Designing a minibinder for a Synechococcaceae glutaredoxin family protein

This site on a glutaredoxin family protein from Synechococcaceae posed a problem of mixed chemistry. Cysteines, leucines and prolines offered nonpolar surface, but arginines and acidic residues lay among them, and burying a charge without a partner is costly.

Target sequence: MALTLVLFSRTGCCLCQQLEQRLRRLELPWPLEVRRIDADPALRLRYDLEVPVLAAADPGSGGWRDLPRPSPRLQGEALGRWLERAMATAAQARLGPPSSD

The starting binder, a helical protein of 93 residues: DFFDDFDDFDEDEYEEIMEWVRREGRNIERAAKKNGSDSPANIAQDLFQLARFEFRSKKIIKIGAKIIMKAVKPEMSPSEYRDLAERIKKYLQ

Folding the sequences together gives this model.
Amino acid sequence: MALTLVLFSRTGCCLCQQLEQRLRRLELPWPLEVRRIDADPALRLRYDLEVPVLAAADPGSGGWRDLPRPSPRLQGEALGRWLERAMATAAQARLGPPSSD
Amino acid sequence: DFFDDFDDFDEDEYEEIMEWVRREGRNIERAAKKNGSDSPANIAQDLFQLARFEFRSKKIIKIGAKIIMKAVKPEMSPSEYRDLAERIKKYLQ
Repeated sequence: MALTLVLFSRTGCCLCQQLEQRLRRLELPWPLEVRRIDADPALRLRYDLEVPVLAAADPGSGGWRDLPRPSPRLQGEALGRWLERAMATAAQARLGPPSSD
Repeated sequence: DFFDDFDDFDEDEYEEIMEWVRREGRNIERAAKKNGSDSPANIAQDLFQLARFEFRSKKIIKIGAKIIMKAVKPEMSPSEYRDLAERIKKYLQ
């Protein structure tokens, strides 16, 4: 099941635009979707003053899980590796945590 | 005004946060001018969002918010200021 990388954004958000630019410079193995919160009251309730927020979205279910926020200084290959770990963790969480045994 | 009053706090802590706000505020303002989104409200929102990322303590984030909002209050209409202030206060509770 392929996940989508979602960036929740707001009109006029410089931090959001900077993160989007850093992401688009990468050859990501997931589609990148930018979702603006401005016109959606449920998204604004959830993400007002929180953006930018990265999330892993499941196109099959229509649901998503927020990812941790990357360091604002993280870019390039290091950001790509961080994203791979974050997306893998999100995928694992939807299958349940692995047994510590 | 919620953001005009400061609790007793460490003067060194206050100066450190003030220096951070000045430095990162200039960086955000520069980027916002490139976007055409350099309104005082947009800059203040972005800077507050960055402070939440950079600081781990709610106390320190609150000091940062007070510094930010004091700096932008003269540059905003009263209704713009009240809207942003209420949203930030709600977050800080």

All structures and binding changes here were computed, not measured, and reflect how a structure prediction model rated each interface. Each variant was built on and compared with the best design so far, called the reference. Substitutions always refer to the binder.

The first variant, D46S in helix 2, had far lower predicted affinity. Asp46 had formed a salt bridge with target Arg10 and a hydrogen bond to the backbone of target Cys14. Serine, shorter and uncharged, kept neither, which probably explained the loss.

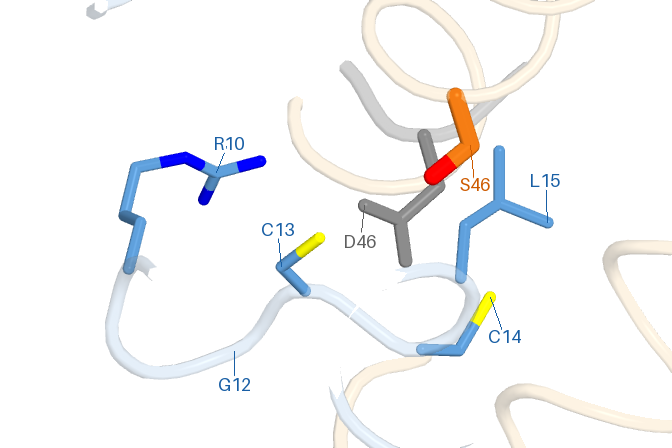
D46S beside target Arg10 and Cys14, with the old side chain gray, the new one orange and target residues blue. In every panel, a dashed line is a polar contact in that particular model; some don't hold up in repeat predictions, and the text doesn't count them.

Combining Q45G and L50F in helix 2 greatly impaired predicted binding. Gln45 had rested against target Arg10 and Leu49, and Leu50 against target Leu15 and Pro72. The model could not place this variant reliably, leaving no new contacts to interpret.

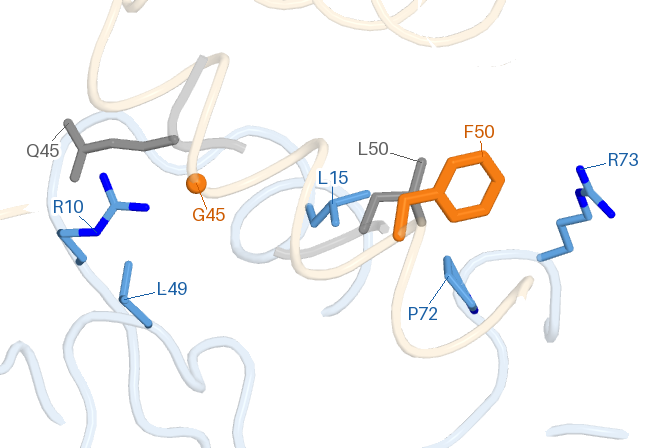
Q45G and L50F with target Arg10, Leu15, Leu49 and Pro72.

With Y91K in helix 4, predicted affinity was higher, and this variant became the reference. Tyrosine had simply leaned on target Glu50. Lysine formed a salt bridge with it and a hydrogen bond to the backbone of target Asp48, suggesting that a positive charge suited this acidic patch.

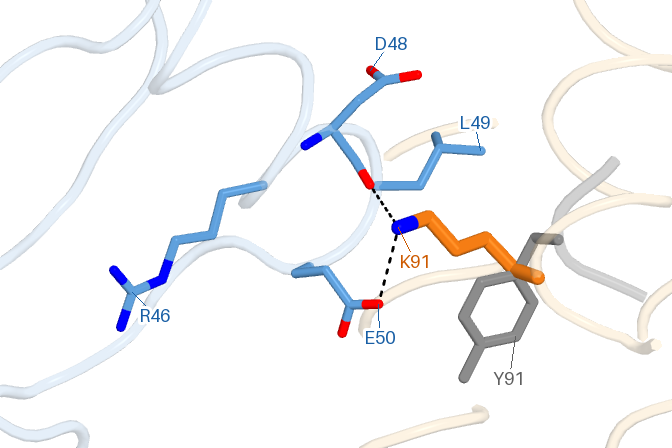
Y91K near target Asp48, Leu49 and Glu50.

F48L in helix 2 left predicted affinity about the same, so the reference stood. Phe48 had touched target Leu49, whereas leucine found no lasting partner. That contact appeared dispensable.

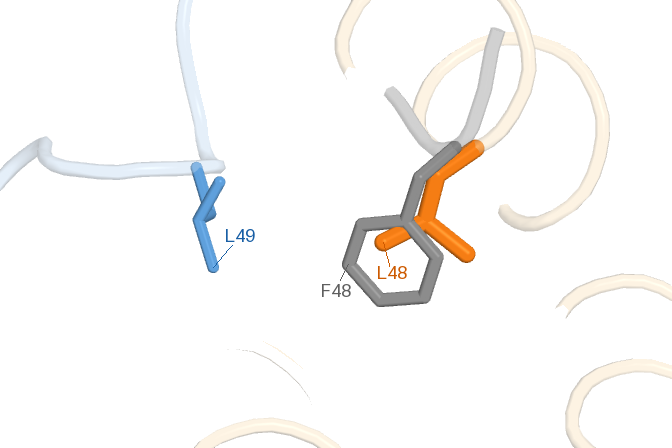
F48L beside target Leu49.

A32F in helix 1, together with L50M, was predicted to impair binding. Phe32 covered target Gly12 and Cys14, where alanine had hardly reached, but binder Ala31, Ser37 and Asn42 lost contacts there. Met50 kept target Leu15 and lost Pro72. Either substitution could have been responsible.

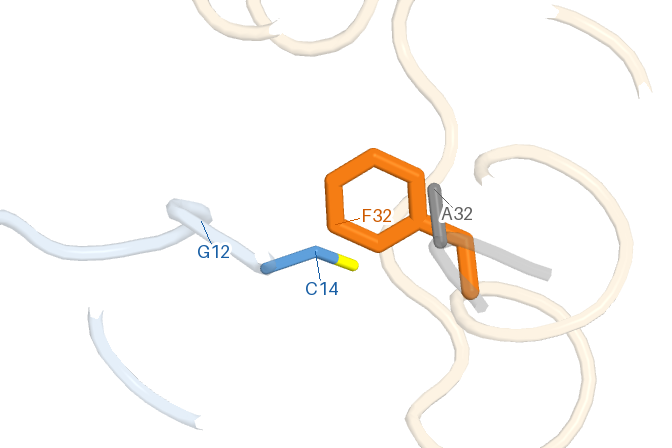
A32F next to target Gly12 and Cys14.

Predicted affinity was much lower with N35D in helix 1 and I88Y in helix 4. Asp35 preserved the hydrogen bond to target Gln17, and Tyr88 met target Leu49 more fully than isoleucine had. Elsewhere, however, binder Asp46 lost its salt bridge to target Arg10, a plausible cause of the drop.

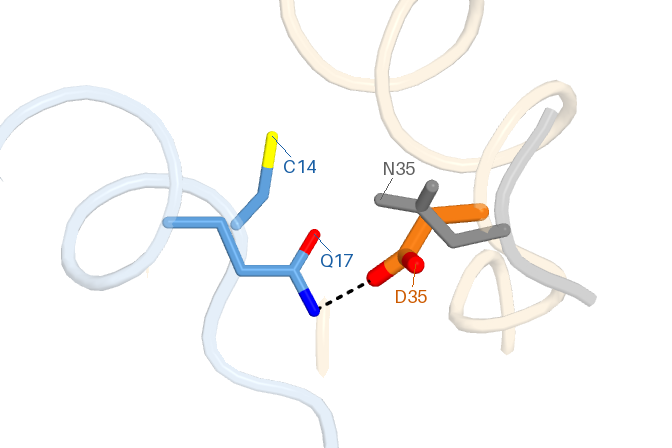
N35D near target Cys14 and Gln17.

The loop substitution S37G, paired with L50F, lowered predicted affinity. Glycine gave up serine's contact with target Gly12, while Phe50 touched target Leu15 and Pro72 as leucine had. A looser loop or a bulky ring might have been to blame.

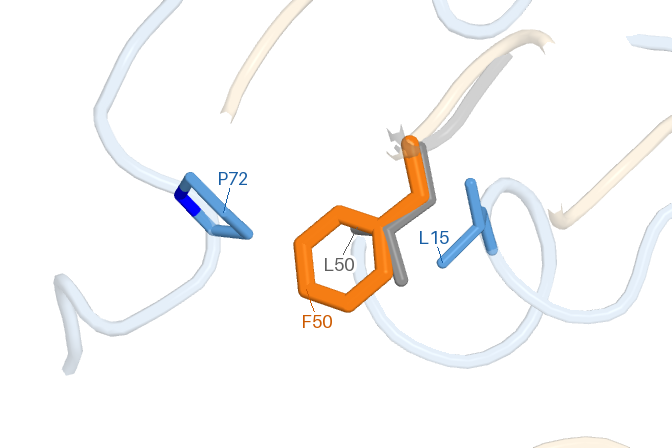
L50F with target Leu15 and Pro72.

L84P and R87D, both in helix 4, were predicted to impair binding severely, and no dependable complex emerged. Leu84 had only grazed target Leu49, but Arg87 had formed a salt bridge with target Asp48. Proline may have disrupted the helix, and aspartate may have repelled that acidic partner.

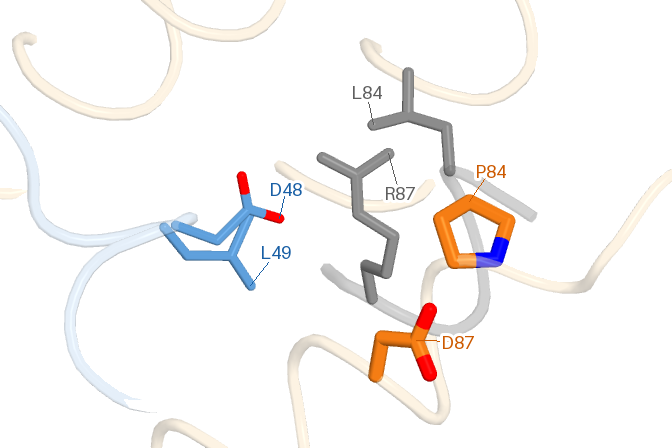
L84P and R87D near target Asp48 and Leu49.

A31Y in helix 1 and Q45K in helix 2 improved predicted binding, and both were carried forward. Ala31 had touched only target Cys14, while tyrosine also reached Gln17 and Gln18 and hydrogen-bonded to Gln21. Lys45 retained glutamine's contact with target Leu49 and added a salt bridge to Asp48, despite lying near the target's positive Arg10. Broader packing and charge pairing could each have contributed.

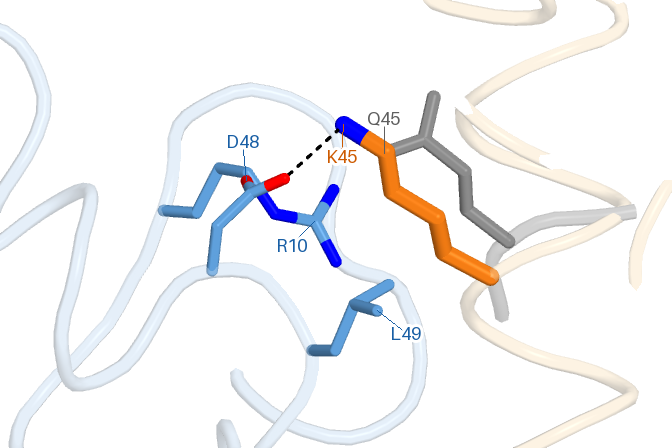
Q45K among target Arg10, Asp48 and Leu49.

The helix 2 pair L50A and R52F gave far lower predicted affinity. Ala50 lost target Pro72 and scarcely reached Leu15. Phe52 lay against target Arg69 but sacrificed arginine's salt bridge to target Glu50 and its hydrogen bond to the Leu49 backbone. The nonpolar and polar losses could not be separated.

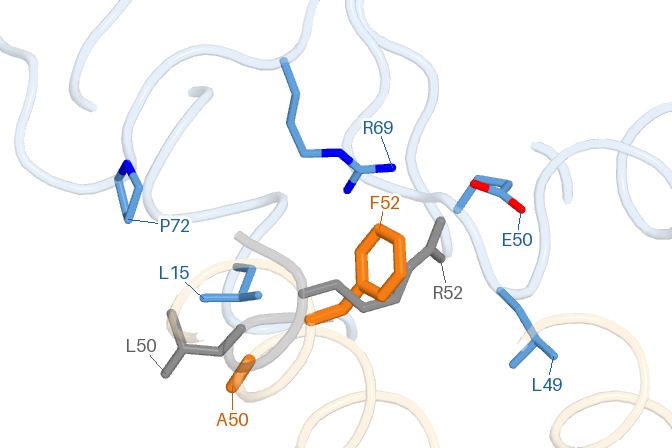
L50A and R52F with target Leu15, Glu50, Arg69 and Pro72.

E54Q, also in helix 2, impaired predicted binding. Glu54 had touched target Pro72 and formed a salt bridge with Arg73, which glutamine merely brushed. Because the two side chains are similar in size, the missing charge was the likely cause.

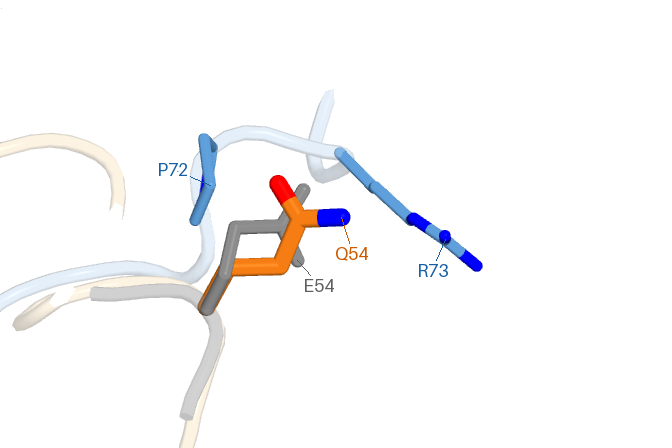
E54Q beside target Pro72 and Arg73.

L50W alone lowered predicted affinity sharply. Tryptophan still contacted target Leu15 and Pro72, but binder Ile28 lost target Cys14, and binder Tyr31 lost target Gln17 and Gln21. The large ring seemed to fit only by disturbing helix 1.

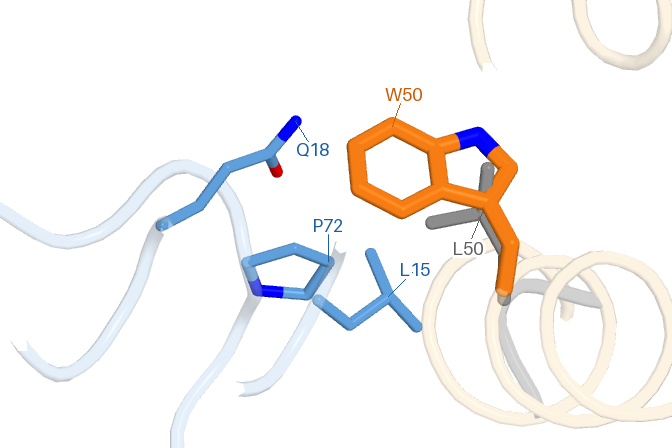
L50W among target Leu15, Gln18 and Pro72.

I28L in helix 1 and Q49Y in helix 2 gave higher predicted affinity, making this variant the reference. Residue 28 switched from target Cys14 to Leu15. Gln49 had contacted target Leu49 and Glu50, with a hydrogen bond to the latter's backbone, whereas tyrosine spread across target Leu15, Glu50, Val51, Pro52 and Arg69. An aromatic ring plausibly suited this partly nonpolar surface, although neither substitution was tested alone.

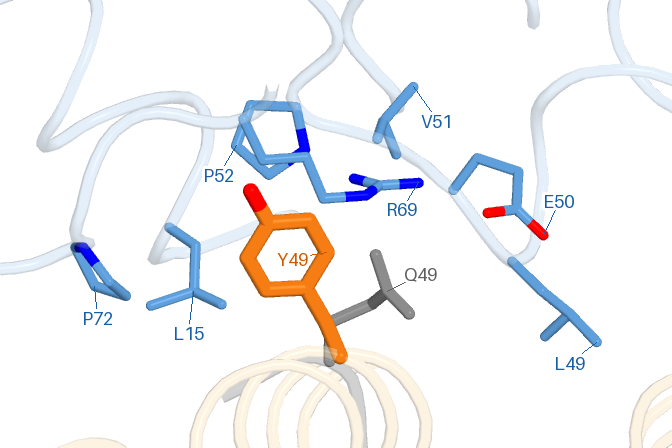
Q49Y with target Leu15, Glu50, Val51, Pro52 and Arg69.

Predicted affinity fell with A32R in helix 1 and N42H in helix 2. Arg32 reached further than alanine, touching target Cys14 and hydrogen-bonding to the Gly12 backbone. His42, however, lacked asparagine's hydrogen bonds to target Arg10 and the Thr11 backbone, and binder Asp46 lost its bridge to Arg10. These losses may have outweighed the gains.

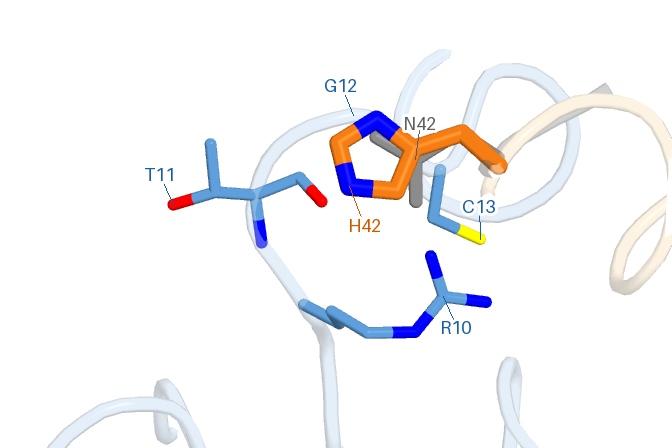
N42H near target Arg10, Thr11 and Gly12.

F53W in helix 2 with R87F in helix 4 made little difference to predicted binding, and neither was kept. Tryptophan extended phenylalanine's contacts with target Ser71 and Pro72 to Arg69 and Pro70. Phe87 traded the salt bridge with target Asp48 for packing against target Leu45 and Leu49, perhaps an even exchange.

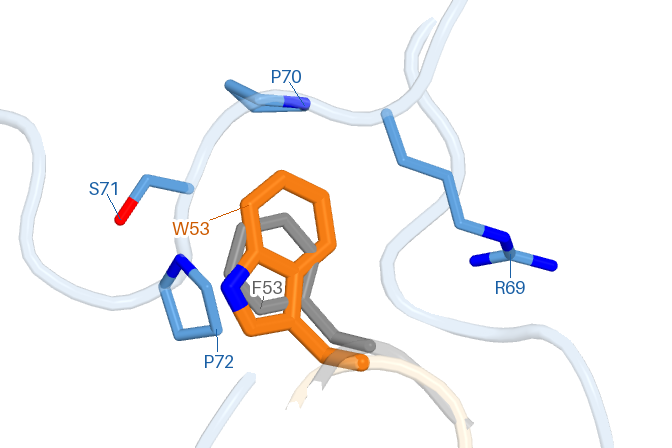
F53W along target Arg69, Pro70, Ser71 and Pro72.

F53A with I61V in helix 3 also left predicted affinity essentially unchanged, and the reference stayed. Ala53 still touched target Pro72 and exchanged Ser71 for Arg69, suggesting that the ring was unnecessary. Residue 61 had no stable target contact in either form.

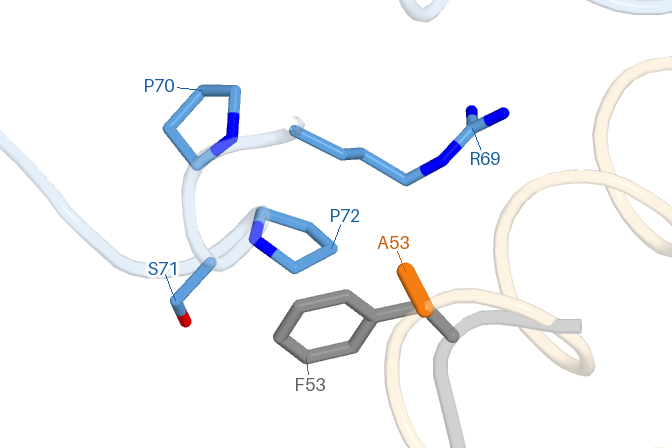
F53A beside target Arg69, Ser71 and Pro72.

F53W by itself roughly matched the reference in predicted affinity and was not adopted. It again covered target Arg69 through Pro72, so wider contact with this loop apparently added little.

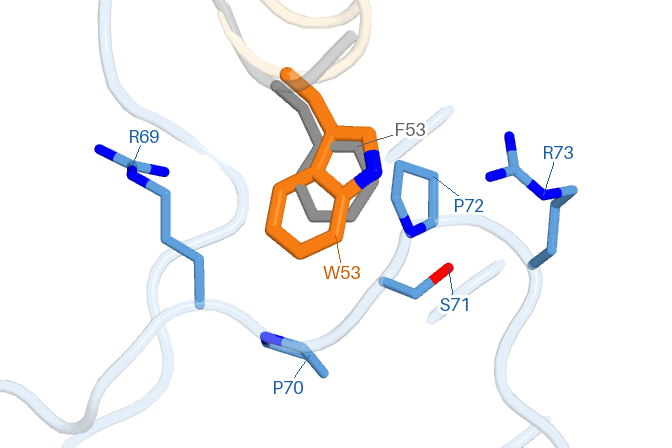
F53W with the target loop from Arg69 to Arg73.

With Y49W and L50I in helix 2, predicted binding held about level, and the reference was retained. Trp49 lost target Val51 but gained Pro72 and hydrogen bonds to the backbone of target Glu50 and Pro52. Ile50 kept target Leu15 and lost Pro72. The effects may have been small or may have cancelled.

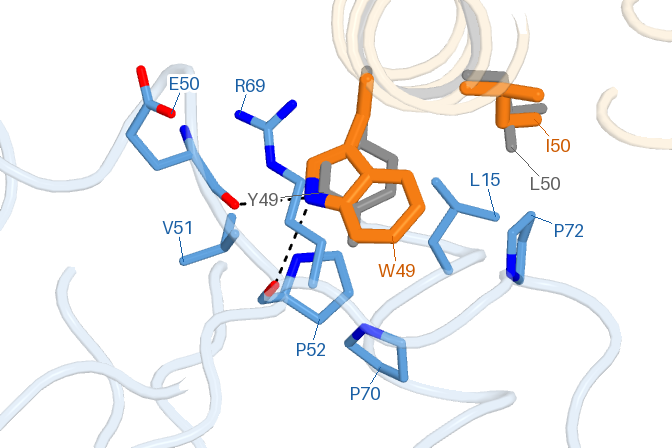
Y49W and L50I near target Leu15, Glu50, Pro52 and Pro72.

The best design therefore carried I28L, A31Y, Q45K, Q49Y and Y91K. Its interface was modelled with confidence, and its predicted affinity was far higher than that of the starting binder.

Final sequence: DFFDDFDDFDEDEYEEIMEWVRREGRNLERYAKKNGSDSPANIAKDLFYLARFEFRSKKIIKIGAKIIMKAVKPEMSPSEYRDLAERIKKKLQ

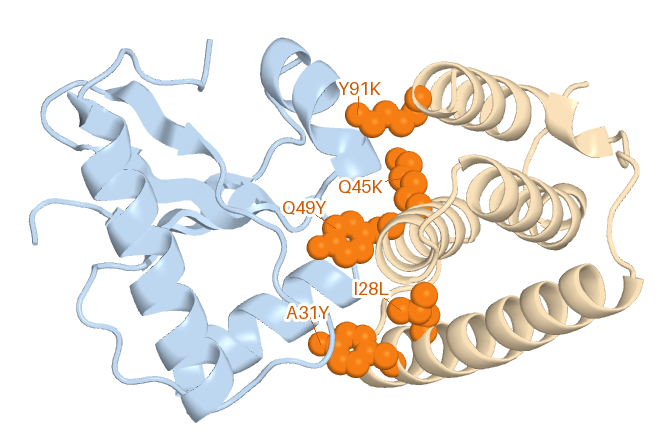
The final complex, with the target pale blue, the binder pale orange and the substituted side chains as orange spheres.

Overall, the predictions favored a binder that laid helix 2 across the site and paired the surrounding charges. Single substitutions supported Asp46 facing target Arg10 and the Cys14 backbone, Glu54 facing target Arg73, and Lys91 facing target Glu50. Evidence for Asn42 hydrogen-bonding to target Arg10, and for Lys45 and Arg52 at the acidic patch, came only from paired substitutions.

For packing, the predictions favored an aromatic residue at binder position 49 over target Leu15 and Pro52, Tyr31 along the target helix, and medium-sized aliphatic side chains at 28 and 50, again mostly on paired evidence. Binder positions 48 and 53 tolerated change. The things to avoid were a large ring at position 50, any change that broke the bridge from Asp46 to target Arg10, and, more tentatively, glycine or proline within the interface helices or an acid facing target Asp48.